Fitting a nanobody to a plant glutaredoxin domain

A surface that mixes lysine and arginine with exposed backbone poses a chemical problem: a binder must cover nonpolar atoms while leaving charges and hydrogen-bonding groups with water or another partner. The target here, a glutaredoxin domain-containing protein from seed plants (Spermatophyta), presented such a surface. All structures and effects on binding described below were computed rather than measured.

Target sequence: MGSMFSSPQFSKEQMEAALTKAKQIVSSNPVVVFSKTYCGYCTRVKKLLSQLGATFKVIELDRESDGDEVQAALLEWTKQRTVPNVFIGGEHVGGCDSVLEKHQQGKLLPMLKDAAAIPNNPAKV

Starting nanobody sequence: QVQLQESGGGLVQAGGSLKLSCTASGLLSDINAVGWFRQIARKKREFVASISLFLGTTNYLDSVKGRFIISRDDAKNTLYLQMNSLKPEDTAVYYCAASDWYGIVINERNYDYWGQGTQVTVSS

Structure prediction before any mutation:
Amino acid sequence: MGSMFSSPQFSKEQMEAALTKAKQIVSSNPVVVFSKTYCGYCTRVKKLLSQLGATFKVIELDRESDGDEVQAALLEWTKQRTVPNVFIGGEHVGGCDSVLEKHQQGKLLPMLKDAAAIPNNPAKV
Amino acid sequence: QVQLQESGGGLVQAGGSLKLSCTASGLLSDINAVGWFRQIARKKREFVASISLFLGTTNYLDSVKGRFIISRDDAKNTLYLQMNSLKPEDTAVYYCAASDWYGIVINERNYDYWGQGTQVTVSS
């Protein structure tokens, strides 16, 4: 993986398309986890969100044909290169450590509820 | 890309049981949750039960909890709904559905693939 002082890995058009895609995914879903299938920290975040009863979207960058472009776009947008890269309610939360810190502070569940990521009990219908 | 086919519906007397099956085929790697919905005549389709494939978490409509059991057989790519203690108000078309969302998925708009439905009729 090259440094930011290397020749550009992707064209301007590729970067713009990847950024537009990432922003649309984030704006269209209450919770988004950009992830890789082999990543242990990604698994920890998925488990925590699942245990809290959230409904969330996962984008496995290592399985997407444009995953490297999307990851590069996320770095430019959020200043975070790493996975997991987590958004709640359209806002960048960060990686595994950031999500766990929010949870330990008692802030994560309210953030999920404010984003409408915790389904209402269907039995009251 | 994903095809779902329900079976096992039919006519049953109140208090009886039925087991619905849903066989999945196609590109199954995209599926992270599966569930059952039902449409009672002249009403909106409603959530019945789901199972998250990541942790195996199940969720049920309260009126069926304790009577219905969702399960799966991964070797056969088959989802089941065991329906016990059936009541006339359980009469509906039952749909199998699949989703690429993680977690408890109860909103039908978040299910991307649907079967054609199977009729369950519970006589009094």

Residues are numbered sequentially along each chain, not by an antibody scheme. Of the nanobody's binding loops, CDR2 began against a target helix bearing Lys46 and Lys47, while CDR3 lay along target residues Thr55 to Val58 and reached Pro119. Every mutation was made in the nanobody.

The first mutant combined Leu55→Tyr in CDR2 and Tyr102→Thr in CDR3. The leucine had touched target Lys47 and Ser50, while the tyrosine had rested on target Phe56 and Val58 and shared a backbone hydrogen bond with Phe56. The mutant ranked worse than the start, which remained the running best. It could not be placed reliably on the target, and either mutation might have been responsible.

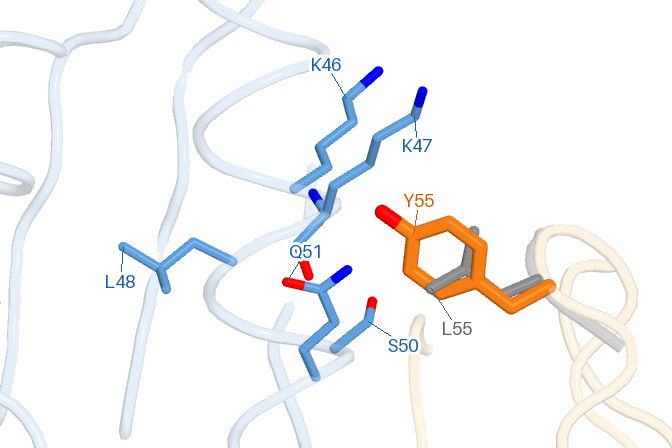
Leu55→Tyr is overlaid on the earlier pose, with the old side chain gray, the new one orange, and target Lys46, Lys47, Leu48, Ser50 and Gln51 blue. In every panel, a dashed line is a polar contact in that particular model; some don't hold up in repeat predictions, and the text doesn't count them.

Val105→Ala shortened a CDR3 residue that only grazed target Thr55. Predicted binding was weaker, and the binding geometry became uncertain. The branched valine may have helped shape the loop.

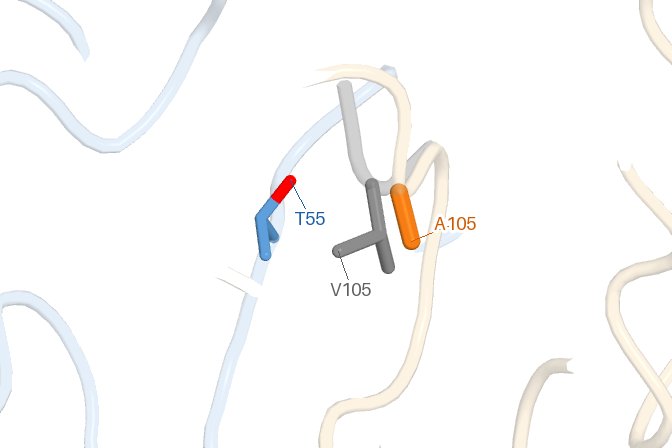
Val105→Ala is shown beside target Thr55.

Leu55→Tyr was then made alone, again replacing the side chain against target Lys47 and Ser50. It ranked worse than the running best and gave no dependable model of the complex. This mutation was therefore unfavorable by itself, perhaps because a rigid ring fitted the helix less well than leucine.

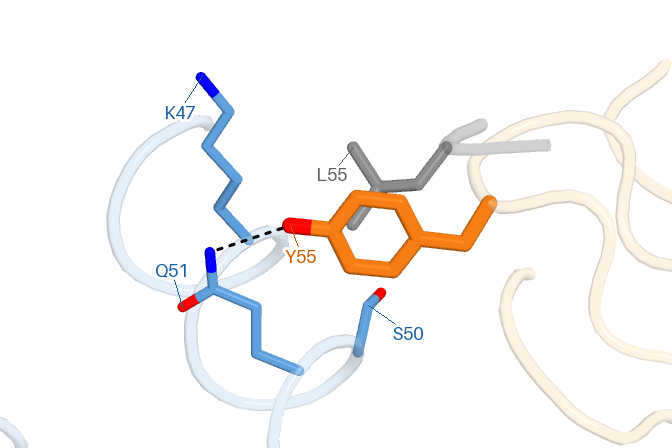
Leu55→Tyr is shown with target Lys47, Ser50 and Gln51.

Ile106→Tyr enlarged a CDR3 residue lying against target Pro119 and Pro122. The ranking was essentially unchanged, and isoleucine was retained. Tyrosine touched the same prolines, although binder Asp62 lost contact with target Ala123. Proline rings can pack with aliphatic or aromatic groups, which may explain the tolerance.

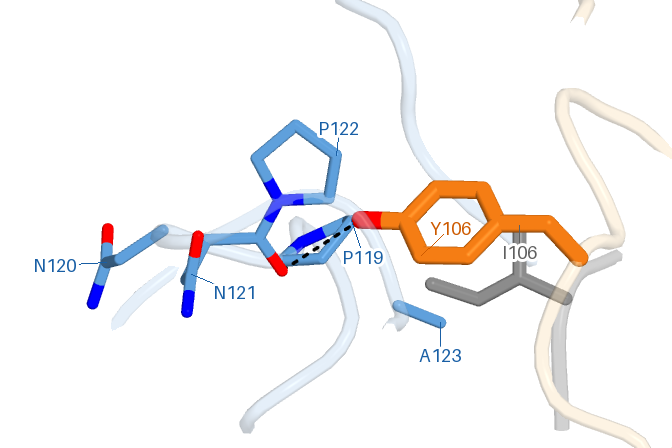
Ile106→Tyr is shown along target Pro119 to Ala123.

Phe54→Met exchanged the CDR2 ring resting on target Lys46 and Lys47 for a flexible chain. Predicted binding weakened, and no reliable placement emerged. A flat aromatic face may suit the long hydrocarbon stems of these lysines better than methionine does.

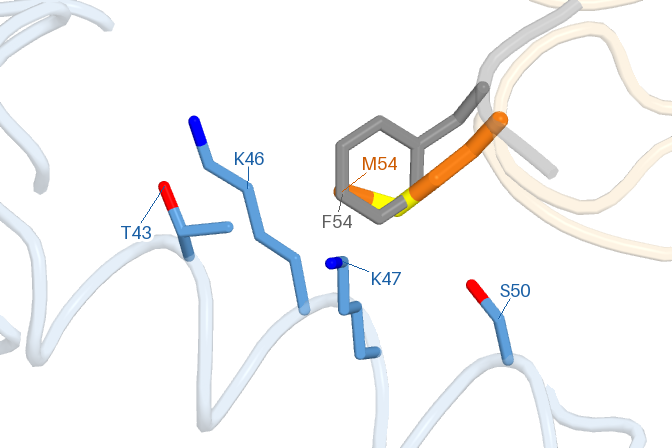
Phe54→Met is shown with target Thr43, Lys46, Lys47 and Ser50.

Gly56→Pro altered a CDR2 residue that had no consistent contact with the target. The mutant ranked better and became the running best. Proline made no consistent contact either, but binder Ile104 gained packing against target Gly53 and Pro119 and a backbone hydrogen bond with target Ala54. Because proline restricts the backbone, a stiffer CDR2 may have helped seat CDR3.

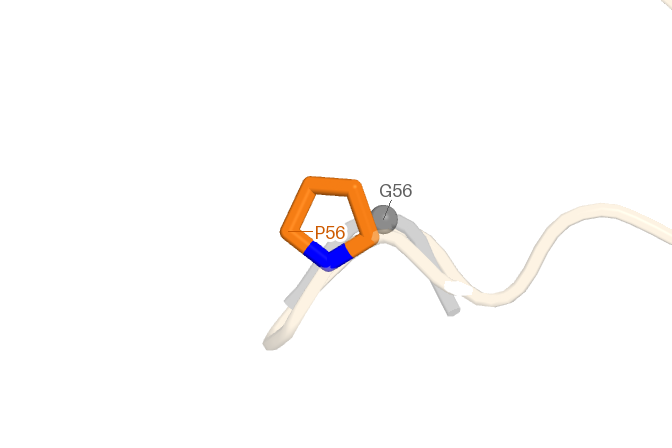
Gly56→Pro is shown with no target residue near enough to be drawn.

Ser29→Glu placed a negative charge in CDR1, where serine had brushed target Arg63. This mutant ranked worse. Glutamate also only skimmed the arginine, forming no salt bridge, and the hydrogen bond between binder Ile104 and target Ala54 disappeared. Mere proximity of opposite charges apparently offered little.

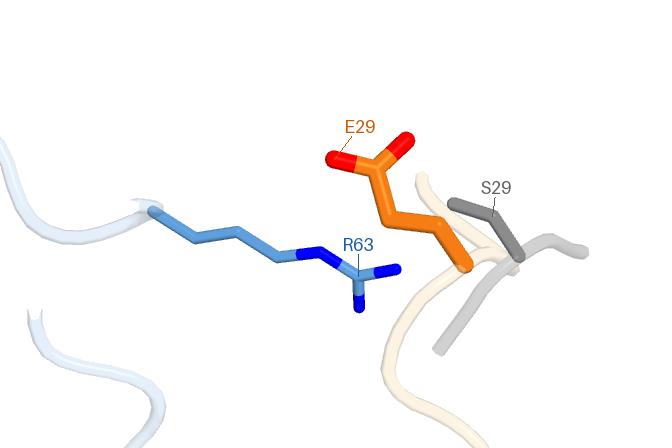
Ser29→Glu is shown near target Arg63.

Gly103→Leu and Ile104→Leu were made together in CDR3. The glycine had lightly touched target Ser50, Ala54 and Phe56; the isoleucine had met target Gly53 and Pro119, with backbone hydrogen bonds to Ala54 and Thr55. Predicted binding was far weaker, and the complex could not be modelled with confidence. A side chain at position 103 may have crowded the closely approaching backbones, although neither mutation was tested alone.

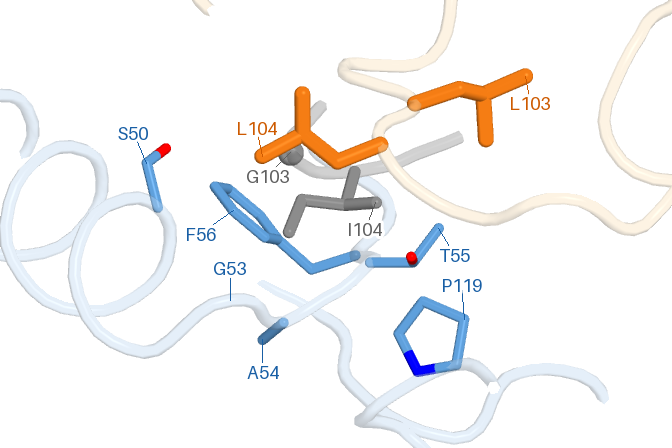
Gly103→Leu and Ile104→Leu are overlaid on the earlier pose, with target Ser50, Gly53 to Phe56 and Pro119.

The next mutant paired Ser29→Ile, at the fringe of target Arg63, with Trp101→Met, replacing a CDR3 ring that covered target Asn29, Thr55, Phe56 and Lys57. It ranked better, and both mutations joined Pro56 in the running best. Isoleucine now lay against Arg63, while methionine kept the tryptophan's partners except Asn29. Nonpolar contact with the arginine's stem or an easier fit at position 101 could have helped, but their contributions could not be separated.

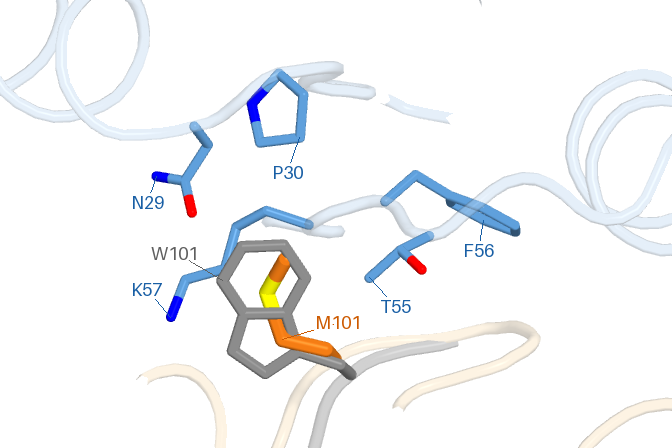
Trp101→Met is shown with target Asn29, Pro30, Thr55, Phe56 and Lys57.

Asn110→Gln lengthened a CDR3 amide that made only glancing contact with target Thr55. Predicted binding was stronger, and the mutation was carried forward. Glutamine's contact with Thr55 was just as marginal, so the contacts did not explain the gain.

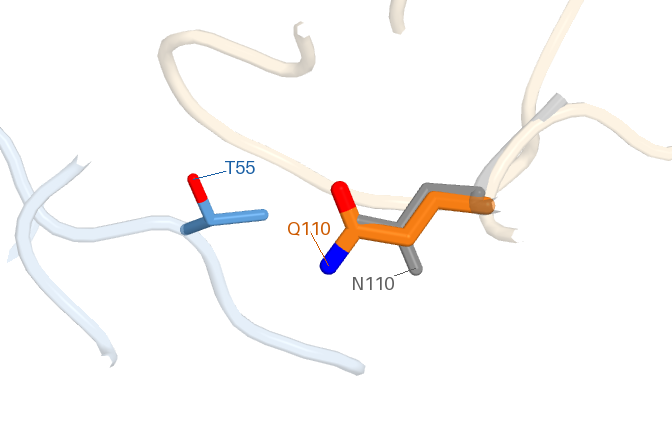
Asn110→Gln is shown near target Thr55.

Phe54→Leu put a branched aliphatic group in place of the ring on target Lys46 and Lys47. The mutant ranked far worse than the running best. Leucine reached only Lys46; elsewhere, binder Leu55 gained contact with target Gln51, and binder Asp100 lost its packing against target Lys57. The breadth of the ring probably helped it span both helix lysines.

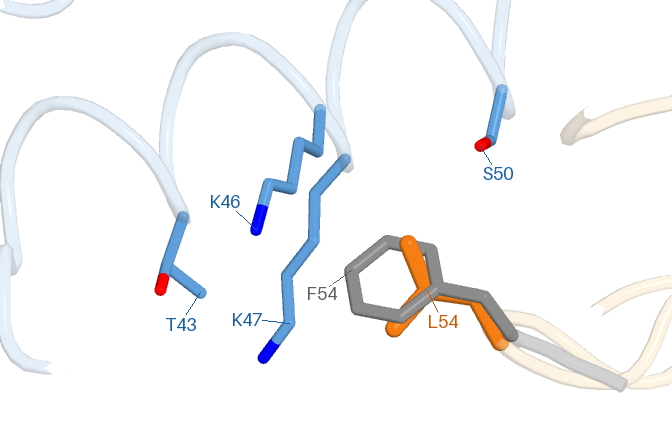
Phe54→Leu is shown with target Thr43, Lys46, Lys47 and Ser50.

Phe54→Val, at the same lysine pair, was combined with Asp100→Tyr, which replaced the CDR3 residue that lay against target Lys57 and formed a salt bridge with it. Predicted binding was much weaker, with no trustworthy arrangement of the two proteins. Loss of the ring, loss of the charge pair, or both could account for this.

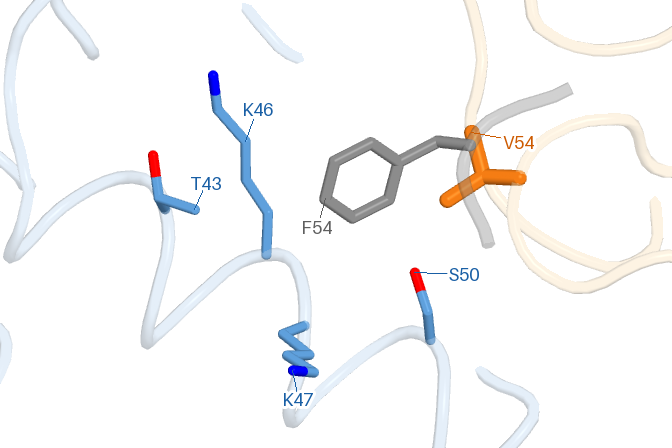
Phe54→Val is shown beside target Thr43, Lys46, Lys47 and Ser50.

Tyr102→Gly and Val105→Tyr came next. The original tyrosine had contacted target Phe56 and Val58 and paired its backbone with Phe56, and the valine by now rested on target Thr55. The mutant ranked far worse, and its position on the target was uncertain. Glycine may have removed packing and loosened the backbone pairing, while a ring at position 105 may have distorted the loop.

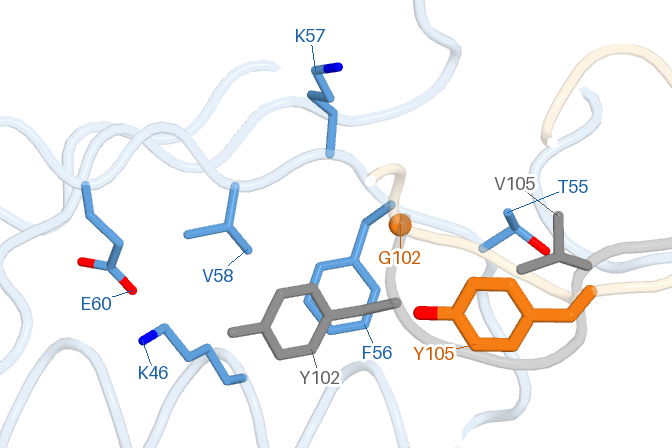
Tyr102→Gly and Val105→Tyr are overlaid on the earlier pose, with target Lys46, Thr55 to Val58 and Glu60.

Phe54→Asp and Leu55→Glu introduced two acids where phenylalanine had covered target Lys46 and Lys47 and leucine had met Lys47. Predicted binding became far weaker. Neither acid engaged a lysine, and both merely grazed target Ser50. Exposed lysine charges are already well solvated, so covering their stems was probably worth more than offering opposite charges.

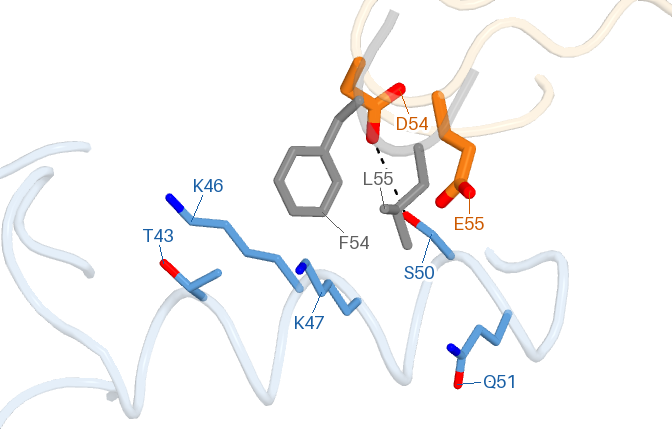
Phe54→Asp and Leu55→Glu are shown with target Thr43, Lys46, Lys47, Ser50 and Gln51.

Leu55→Trp enlarged the side chain against target Lys47. The mutant ranked worse. Tryptophan spread over target Thr43, Lys46, Lys47 and Ser50, but binder Phe54 lost both lysines. The larger ring appeared to gain its contacts by displacing its neighbor.

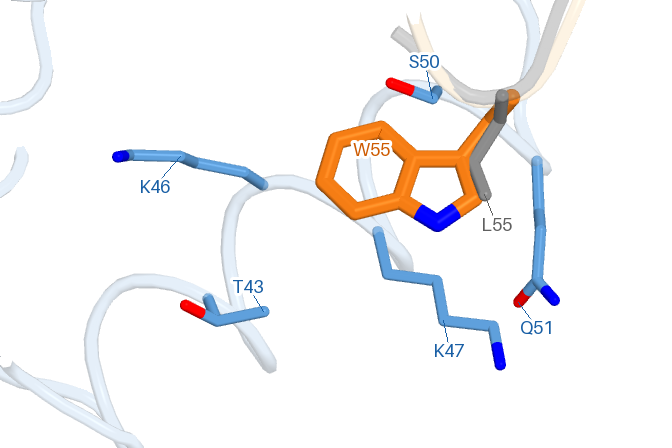
Leu55→Trp is shown with target Thr43, Lys46, Lys47, Ser50 and Gln51.

Met101→Phe changed the residue lying across target Thr55, Phe56 and Lys57. Predicted binding was far weaker, and no dependable complex resulted. A flexible chain may follow this surface better than a rigid phenyl group, although the earlier tryptophan showed that a ring could be accommodated.

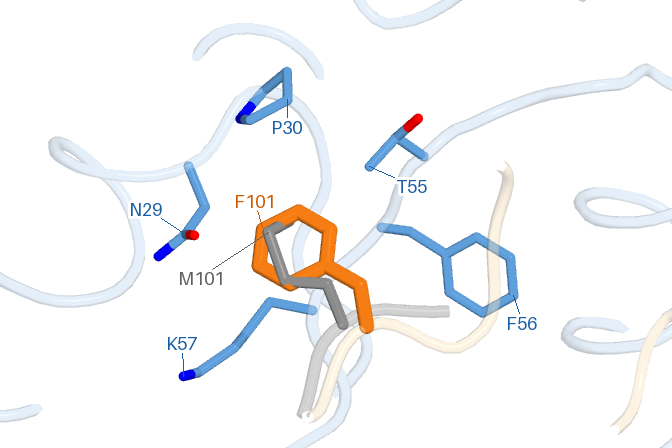
Met101→Phe is overlaid on the earlier pose, with target Asn29, Pro30, Thr55, Phe56 and Lys57.

Asp30→Gln was paired with Ile104→Pro. The CDR1 aspartate had formed a salt bridge with target Arg63, while the isoleucine had touched target Pro119 and made a backbone hydrogen bond to Thr55. The mutant ranked better and became the running best. Glutamine only brushed target Arg63 and Glu64, whereas proline kept both of the isoleucine's interactions and added packing against target Gly53. Proline may have held CDR3 in a suitable shape, but neither mutation could be credited alone.

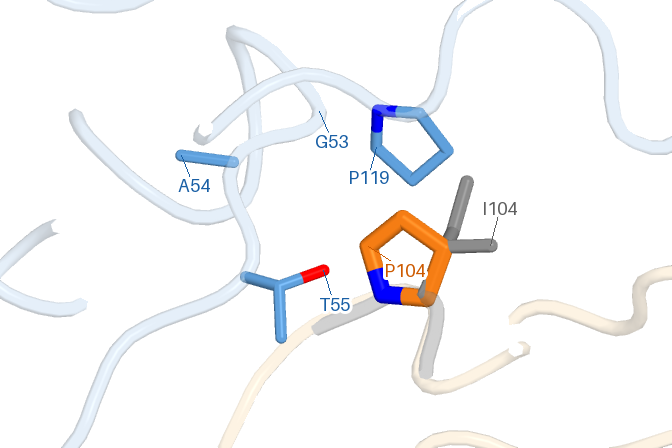
Ile104→Pro is shown with target Gly53, Ala54, Thr55 and Pro119.

This last mutant was the best overall. It carried Ser29→Ile, Asp30→Gln, Gly56→Pro, Trp101→Met, Ile104→Pro and Asn110→Gln, ranked far better than the start, and had a confidently predicted interface.

Final nanobody sequence: QVQLQESGGGLVQAGGSLKLSCTASGLLIQINAVGWFRQIARKKREFVASISLFLPTTNYLDSVKGRFIISRDDAKNTLYLQMNSLKPEDTAVYYCAASDMYGPVINERQYDYWGQGTQVTVSS

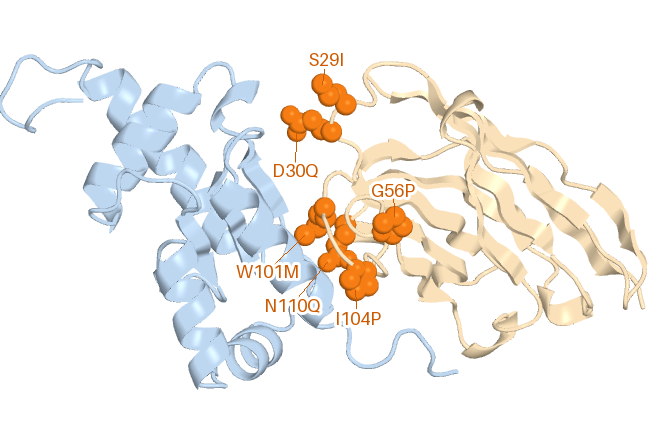
The final complex is shown with the target pale blue, the binder pale orange, and side chains that differ from the start as orange spheres.

Against this target, the predictions favor nonpolar cover for the helix lysines, Lys46 and Lys47, supplied by phenylalanine at binder position 54 and leucine at 55. In CDR3 they favor keeping Asp100 paired with target Lys57, a flexible Met101 over target Thr55 to Lys57, and Tyr102 against target Lys46, Phe56 and Val58, its backbone bonded to Phe56. Binder Pro104 and Ile106 on target Pro119, and Ile29 on target Arg63, complete the modelled interface, with tyrosine tolerated at 106. Binder Pro56, Gly103, Val105 and Gln110 also appear worth keeping despite little direct contact. The predictions disfavor replacing the ring at binder position 54, installing bulky aromatics at 55 or phenylalanine at 101, and adding acids at 29, 54 or 55 simply because a positive charge lies nearby.